Side-chain swaps in a minibinder against a bacterial thioredoxin-dependent peroxiredoxin

Target peroxiredoxin: MSRLAYGQPFPALDVPAVGGGTMSLPDDLAGSYGVILIYRGSWCPYCNAQLAAFSRALDTLSGLGVKVVAFSVDDEDTSAALIAKRRLRFPVGHSVDADKVAATVGAYVSEDPHYLQSTGFILAPDGTVRLAVYSSGAIGRLVADDVVGFIRYLTEHPEVR

Starting binder, 63 residues: QFNYNLFIDYAERVAKYFIKEALELLKEDDDDDEEKEKWLEILIKDAKEFSEELYEFLYEQFQ

The predicted pose of the binder on its target:
């Protein structure tokens, strides 16, 4: 599976949601800009910092027409504990199959322990990929304030979209 | 024109930002010493794998 590039439709991906139900991507984000944060796990300090920052920025992002979702291989109880600890205010998925997600969206996978490396997407309101960040390790990932700045730029410069 | 050092500086900016944010969360959390040690081990391992400069930056945050 090749990695997703600018202008490609984001492929259909269904993820169990913490609290019940299914997170259905890209459909759940349709009509808004979408931020999809695939994170390594609740054990990861970089993931905790990233998710907390997106939660703190959520009012600003919502005002710019942006929705945020995140998911990992963590089970539901682990994911719910992370939501509570970091006061995450966006939907969080759980219990994904790392190999299936990687085959679908091109994310890197750690094999032992088995998890998805940090991966981020910004989708246009029509569900096409506007930006993708693939990390092969711990560090590279979307920064909440950078996303705010990027979306403001797109809003102010419609010729770039 | 491509500037390799500028590219490395950007990657280190992002890495240092997340190290600082993770350490602030560690200070705010009521975790016990064993849990904090596990977090620090992860931060140290990932910083070493990234660069010697990032490892030194992490170490300086404890001085």
């Amino acid at each position: 599976m090749s990695r997703l590039a600018y202008g490609q439709p984001f492929p259909a991906l269904d993820v169990p949601a913490v609290g019940g139900g299914t997170m259905s991507l890209p459909d759940d984000l349709a009509g808004s800009y979408g931020v999809i944060l695939i994170y390594r796990g609740s054990w990861c300090p970089y993931c905790n910092a990233q998710l907390a920052a997106f939660s703190r920025a959520l009012d600003t992002l919502s005002g710019l027409g942006v929705k945020v979702v995140a998911f990992s291989v963590d089970d539901e109880d682990t994911s719910a504990a992370l939501i509570a600890k970091r006061r995450l205010r966006f939907p969080v998925g759980h219990s994904v199959d790392a190999d299936k997600v990687a085959a679908t969206v091109g994310a890197y996978v750690s094999e032992d322990p088995h998890y998805l490396q940090s991966t981020g997407f910004i989708l246009a309101p029509d569900g096409t990929v506007r930006l993708a960040v693939y990390s092969s390790g711990a560090i590279g990932r979307l920064v909440a304030d950078d996303v705010v700045g990027f979306i403001r730029y797109l809003t102010e410069h419609p010729e770039v979209r | 024109q491509f500037n390799y050092n500028l590219f490395i500086d950007y990657a280190e900016r992002v890495a240092k930002y997340f190290i600082k944010e993770a350490l602030e969360l560690l200070k705010e959390d009521d975790d016990d010493d064993e849990e904090k040690e596990k977090w620090l081990e992860i931060l140290i391992k990932d910083a070493k794998e990234f660069s010697e400069e990032l490892y030194e930056f992490l170490y300086e945050q404890f001085q």

The site on the target spans W43, P45, Y46 and the helix running on to R56, the basic pair K85 and R86, and a strand and loop from A132 to V143 that lead into A144, D145 and D146. All structures and binding effects described here are computed predictions; none is measured. The starting binder cannot be placed reliably on the target. Each round alters the incumbent, the best design so far, and every swap is in the binder.

Round 1. The W39→F/D46→P variant is predicted to bind better than the start and becomes the incumbent. A well-defined complex appears, with both new residues in helix 3: F39 rests on target P45 and N48, and P46 on target Y46, A138 and I139. Proline plausibly suits this largely nonpolar patch better than aspartate, though neither swap is tested alone.

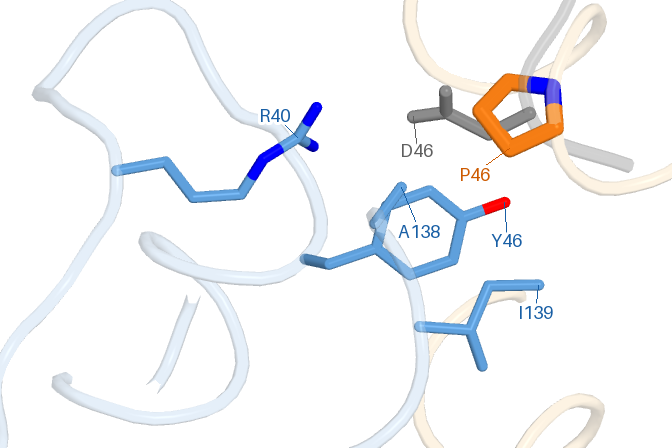
D46→P beside target Y46, A138 and I139, with the old side chain gray, the new one orange and target residues blue. Only one of the repeated predictions is pictured each time, with dashes for its possible hydrogen bonds; some don't hold up in repeat predictions, and the text doesn't count them.

Round 2. Relative to the incumbent, I19→M/L43→M seems in the model to strongly disfavor complex formation, and is discarded. I19, in helix 2, lay against target Y46. L43, in helix 3, touched target P45 and Y46 and made a backbone hydrogen bond with the latter. The variant has no reliable placement, perhaps because flexible methionines fit here less well than branched side chains.

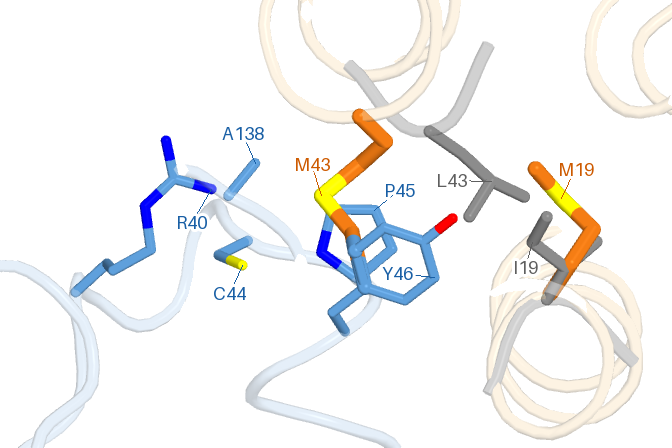
I19→M/L43→M near target P45 and Y46.

Round 3. Evaluated computationally, F50→L/Y55→E helps binding and is kept. In helix 3, F50 sat against target I139, which L50 only grazes. Position 55, in helix 4, has no persistent contact in either form, and binder P46 loses touch with target Y46. The contacts do not explain the gain.

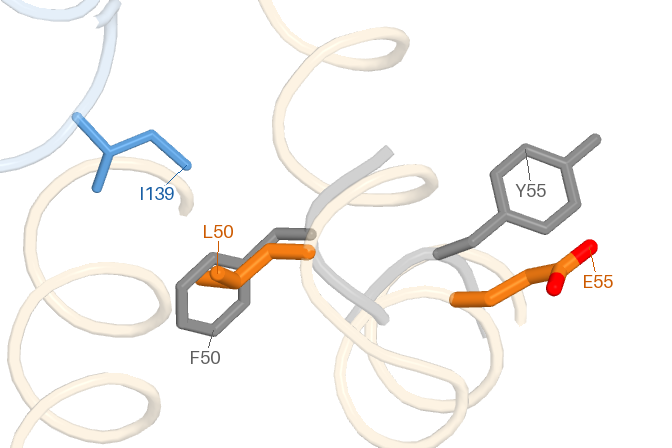
F50→L/Y55→E with target I139.

Round 4. Adding I8→E/F18→Y should make predicted binding tighter, so both helix 2 swaps are carried forward. Position 8 stays clear of the target. Y18 keeps the phenylalanine's contacts with target A49, Q50, R141 and V143, gives up target Y46, and hydrogen-bonds to the backbone of target L142 and A144. The hydroxyl probably helps by satisfying exposed backbone groups. Binder L50 also settles onto target I139.

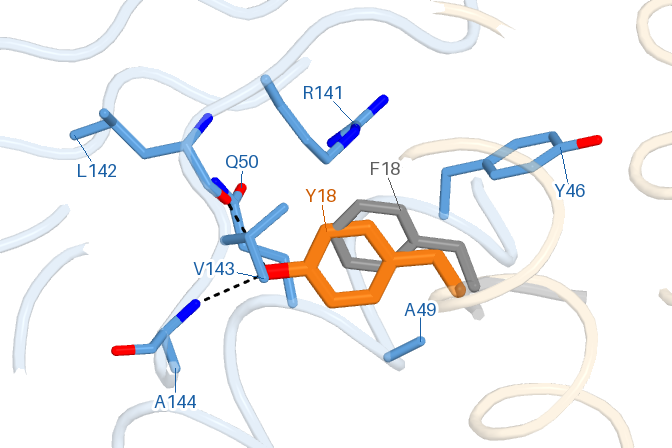
F18→Y among target A49, Q50 and R141 to A144.

Round 5. In silico, the affinity of R13→H/P46→E declines, and the incumbent stands. In helix 2, the salt bridge from R13 to target D146 becomes a hydrogen bond from the shorter, mostly neutral histidine. E46 forms a salt bridge with target R40 and still touches target A138, but leaves target I139. That ion pair and a new backbone hydrogen bond between binder A47 and target Y46 apparently do not repay the losses.

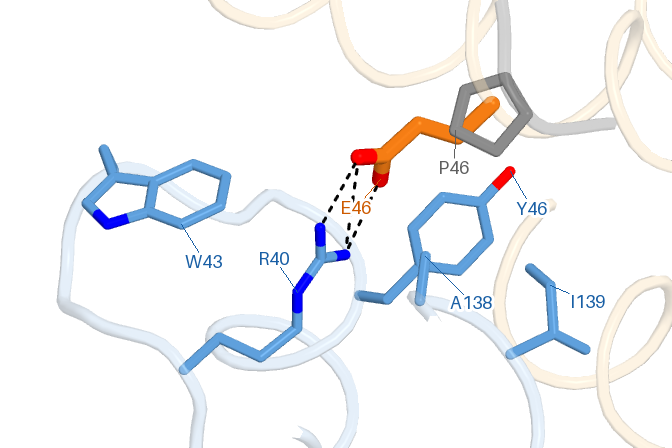
P46→E near target R40, A138 and I139.

Round 6. Given Y17→L/D31→W, the model expects diminished binding, and the pair is dropped. Y17, in helix 2, covered target V143 and D145, whereas leucine reaches only V143. Loop residue D31 trades its salt bridge with target K85 for simple packing, probably a poor exchange at a charged site. Elsewhere, binder Y18 regains target Y46 and binder L25 loses target A52.

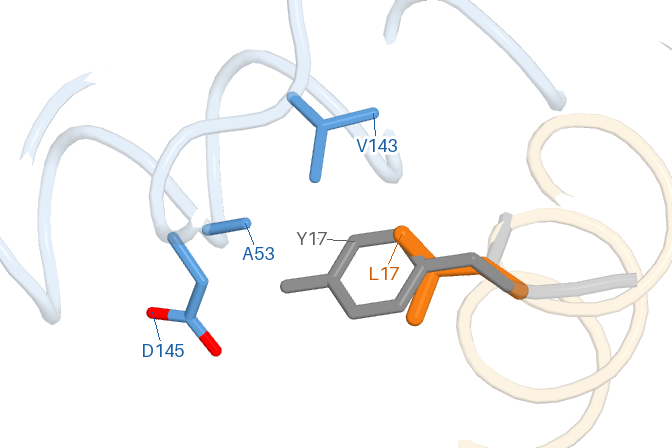
Y17→L beside target V143 and D145.

Round 7. The A22→I/L43→W variant is predicted to bind far worse and is set aside. A22, in helix 2, and L43 both rested on target P45, and with both enlarged the binder has no dependable position. Crowding around that proline is a possible cause.

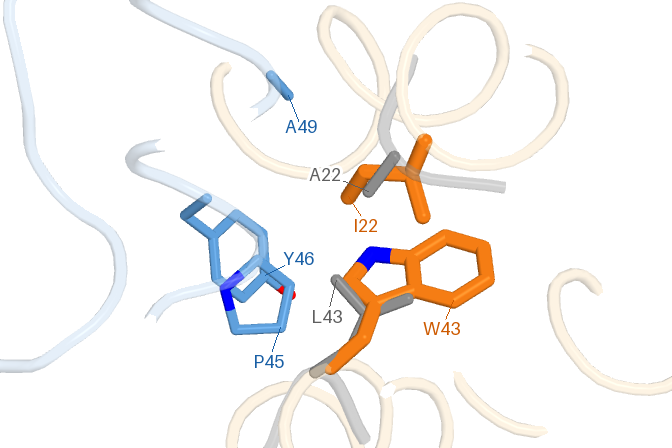
A22→I/L43→W near target P45, Y46 and A49.

Round 8. Against the incumbent, A15→Y/E21→M appears to disfavor the modelled complex and is not kept. Both lie in helix 2. Y15 extends the alanine's contact with target I139 to G140. E21 touched target A49 and paired with target R56, while uncharged M21 merely brushes target A49 and A53. Binder R13 also loses its salt bridge to target D146, so lost charge pairing may outweigh the added surface.

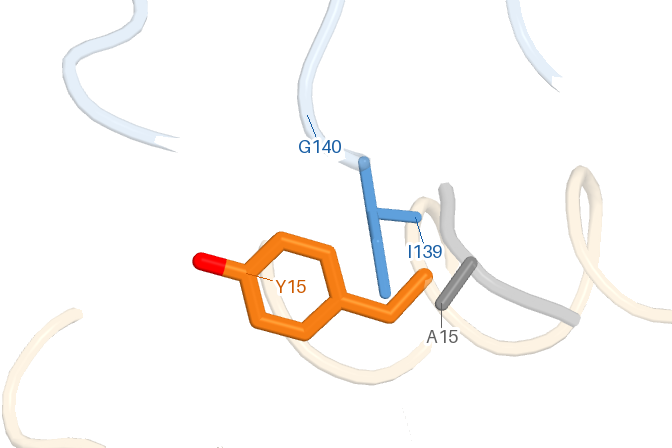
A15→Y beside target I139 and G140.

Round 9. In the calculation, F39→W/L43→F hurts binding severely, and the incumbent remains. W39 still meets target P45 and N48, and F43 keeps the leucine's packing on target P45 and Y46 and its backbone hydrogen bond. Only the contact of binder A22 with target P45 disappears. Larger rings may strain the fit, but the contacts hardly account for so large a drop.

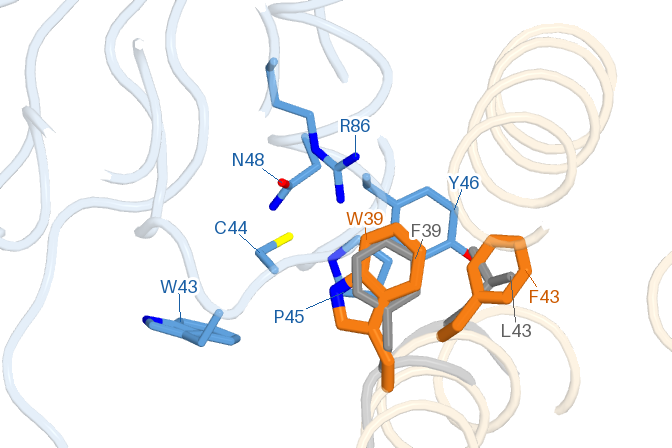
F39→W/L43→F around target P45, Y46 and N48.

Round 10. With A11→L/Q61→E added, binding is expected to tighten, giving a new incumbent. In helix 2, A11 skimmed target I139, and L11 lightly touches both I139 and G140. Position 61, in helix 4, makes no lasting contact before or after. Binder P46 recovers target Y46, so slightly fuller nonpolar packing may contribute.

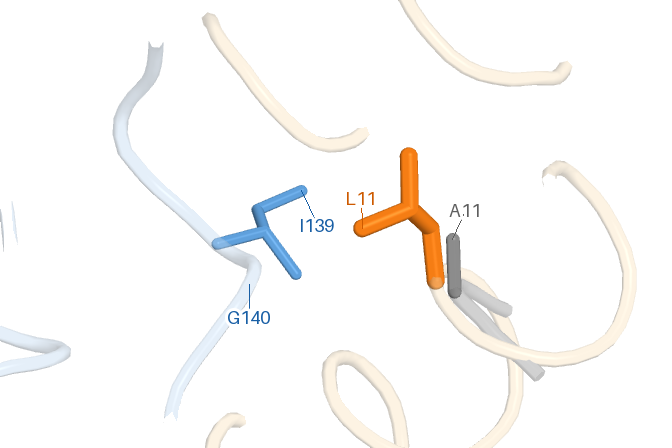
A11→L beside target I139 and G140.

Round 11. The computed affinity of Y17→S/A22→T falls below the incumbent's, and neither swap is retained. Y17 lay across target V143 and D145 and hydrogen-bonded to D145; serine loses all of this. T22 replaces packing on target P45 with a hydrogen bond to its backbone. Binder Y18 picks up target Y46 and binder F39 target C44, but Y18 loses its bond to target A144, and binder I19 and P46 leave target Y46. As in round 6, position 17 seems to benefit from tyrosine's reach.

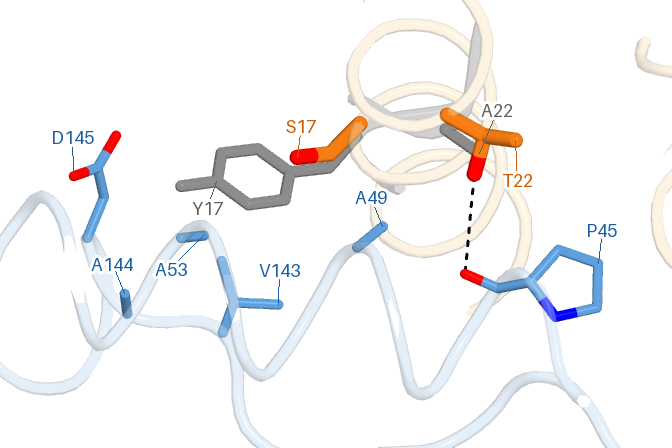
Y17→S/A22→T with target P45, V143 and D145.

Round 12. For A15→V/L43→Y, the model expects greatly diminished binding, and the pair is rejected. A15 sat against target I139, and L43 against target P45 and Y46; the variant adopts no trustworthy binding mode. A complex survived the larger tyrosine at 15 in round 8, which points toward position 43, although valine's poor fit to a helix could also matter.

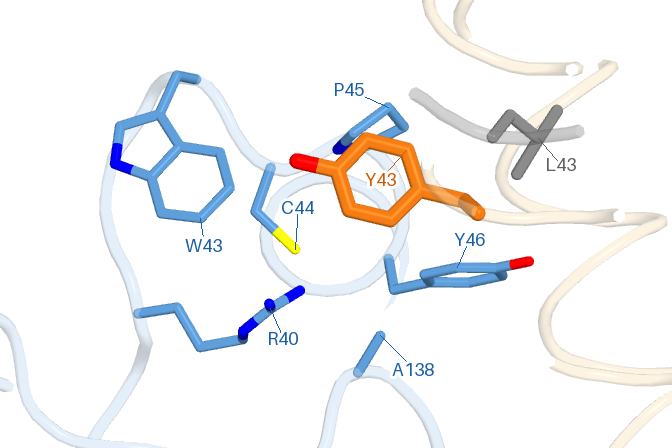
L43→Y near target P45 and Y46.

Round 13. The L11→I/L43→F variant is predicted to bind much worse and is abandoned. L11 had only glancing contact with target I139 and G140, while L43 was seated on target P45 and Y46. No convincing complex is found. F43 is shared with round 9, making it the likelier culprit, though the complex held together there.

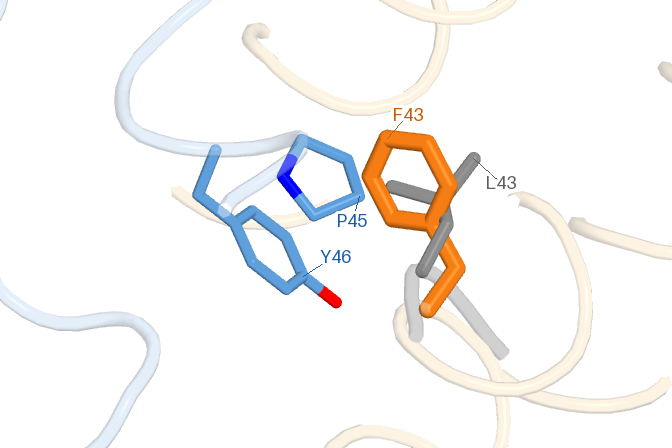
L43→F beside target P45 and Y46.

Round 14. Relative to the incumbent, R13→N/L43→Q seems to sharply disfavor the predicted complex and is not adopted. Asparagine cannot supply arginine's salt bridge to target D146, and glutamine puts a polar amide where leucine met target P45 and Y46. The binder's placement again becomes uncertain. With polar, flexible and aromatic replacements all faring badly, position 43 probably needs leucine's shape as well as its hydrophobicity.

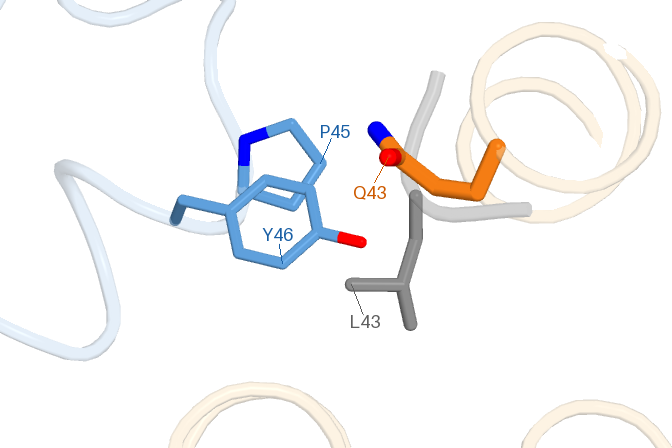
L43→Q near target P45 and Y46, with the variant laid onto the earlier design's pose.

Round 15. Assessed by the model, F7→S helps binding and joins the incumbent. Neither residue at this loop position touches the target consistently. The gain belongs to this swap alone, yet contacts do not explain it; an effect on the binder's own conformation is possible.

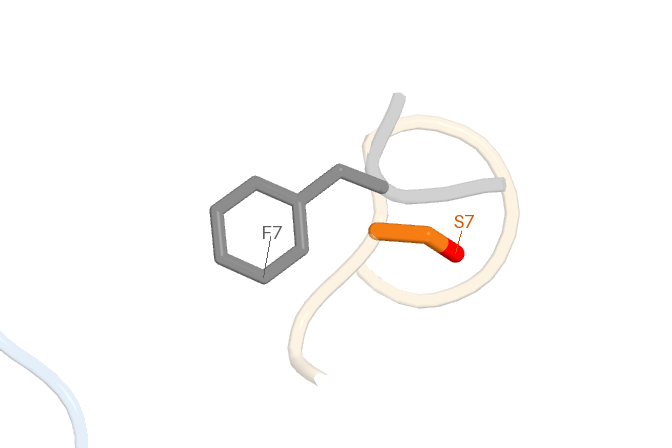
F7→S, with no target residue close enough to draw.

Round 16. Adding D33→E/L54→I should tighten binding, according to the prediction, and both are kept. Position 33, in helix 3, and position 54, in helix 4, have no stable target contact before or after. Binder A22 registers a contact with target P45, while binder L11 slips off target I139. These small shifts leave the cause unclear.

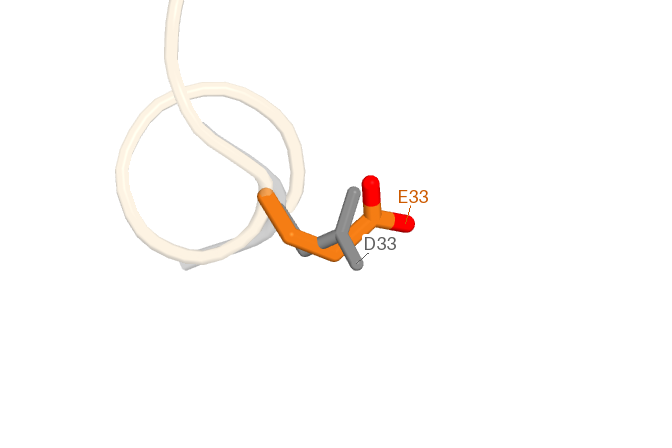
D33→E, with no target residue close enough to draw.

The round 16 design is the best overall. It forms a confidently modelled interface and is predicted to bind far better than the start.

Final binder: QFNYNLSEDYLERVAKYYIKEALELLKEDDDDEEEKEKFLEILIKPAKELSEEIEEFLYEEFQ

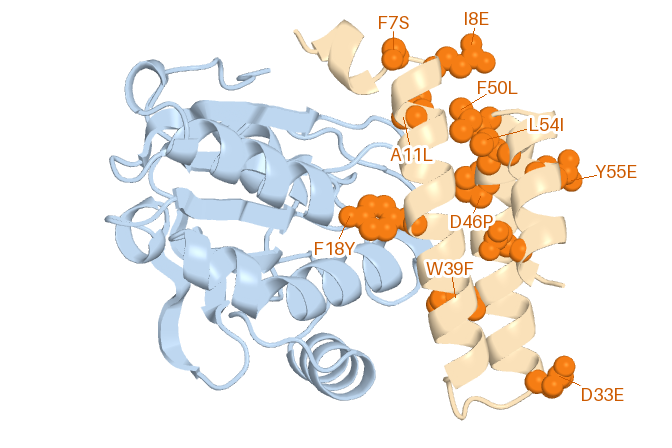
The final complex, with the target pale blue, the binder pale orange and side chains that differ from the start as orange spheres.

For this target, the predictions favor a nonpolar center with charge pairs around it. Target P45 and Y46 are covered by binder I19, A22, F39, I42, L43 and P46, and target I139 by binder V14, A15, P46 and L50. Leucine at 43 is the clearest preference: every variant replacing it fares far worse, although each carries a second swap.

Tyrosines are favored where a ring can pack while its hydroxyl finds a partner, with binder Y18 bonding to the backbone of target L142 and A144, and binder Y17 to target D145. Binder Y10 adds a bond to the backbone of target R141. At the edges, the models favor a basic residue at binder position 13 for target D146, and acidic ones at 21 for target R56 and at 29 and 31 for target K85, with 29 also reaching target R86.

The predictions argue against adding bulk around target P45, shortening binder Y17, and trading these salt bridges for neutral contacts. Most of these preferences are inferred from paired swaps, and some predicted gains arise at positions that make no steady contact with the target.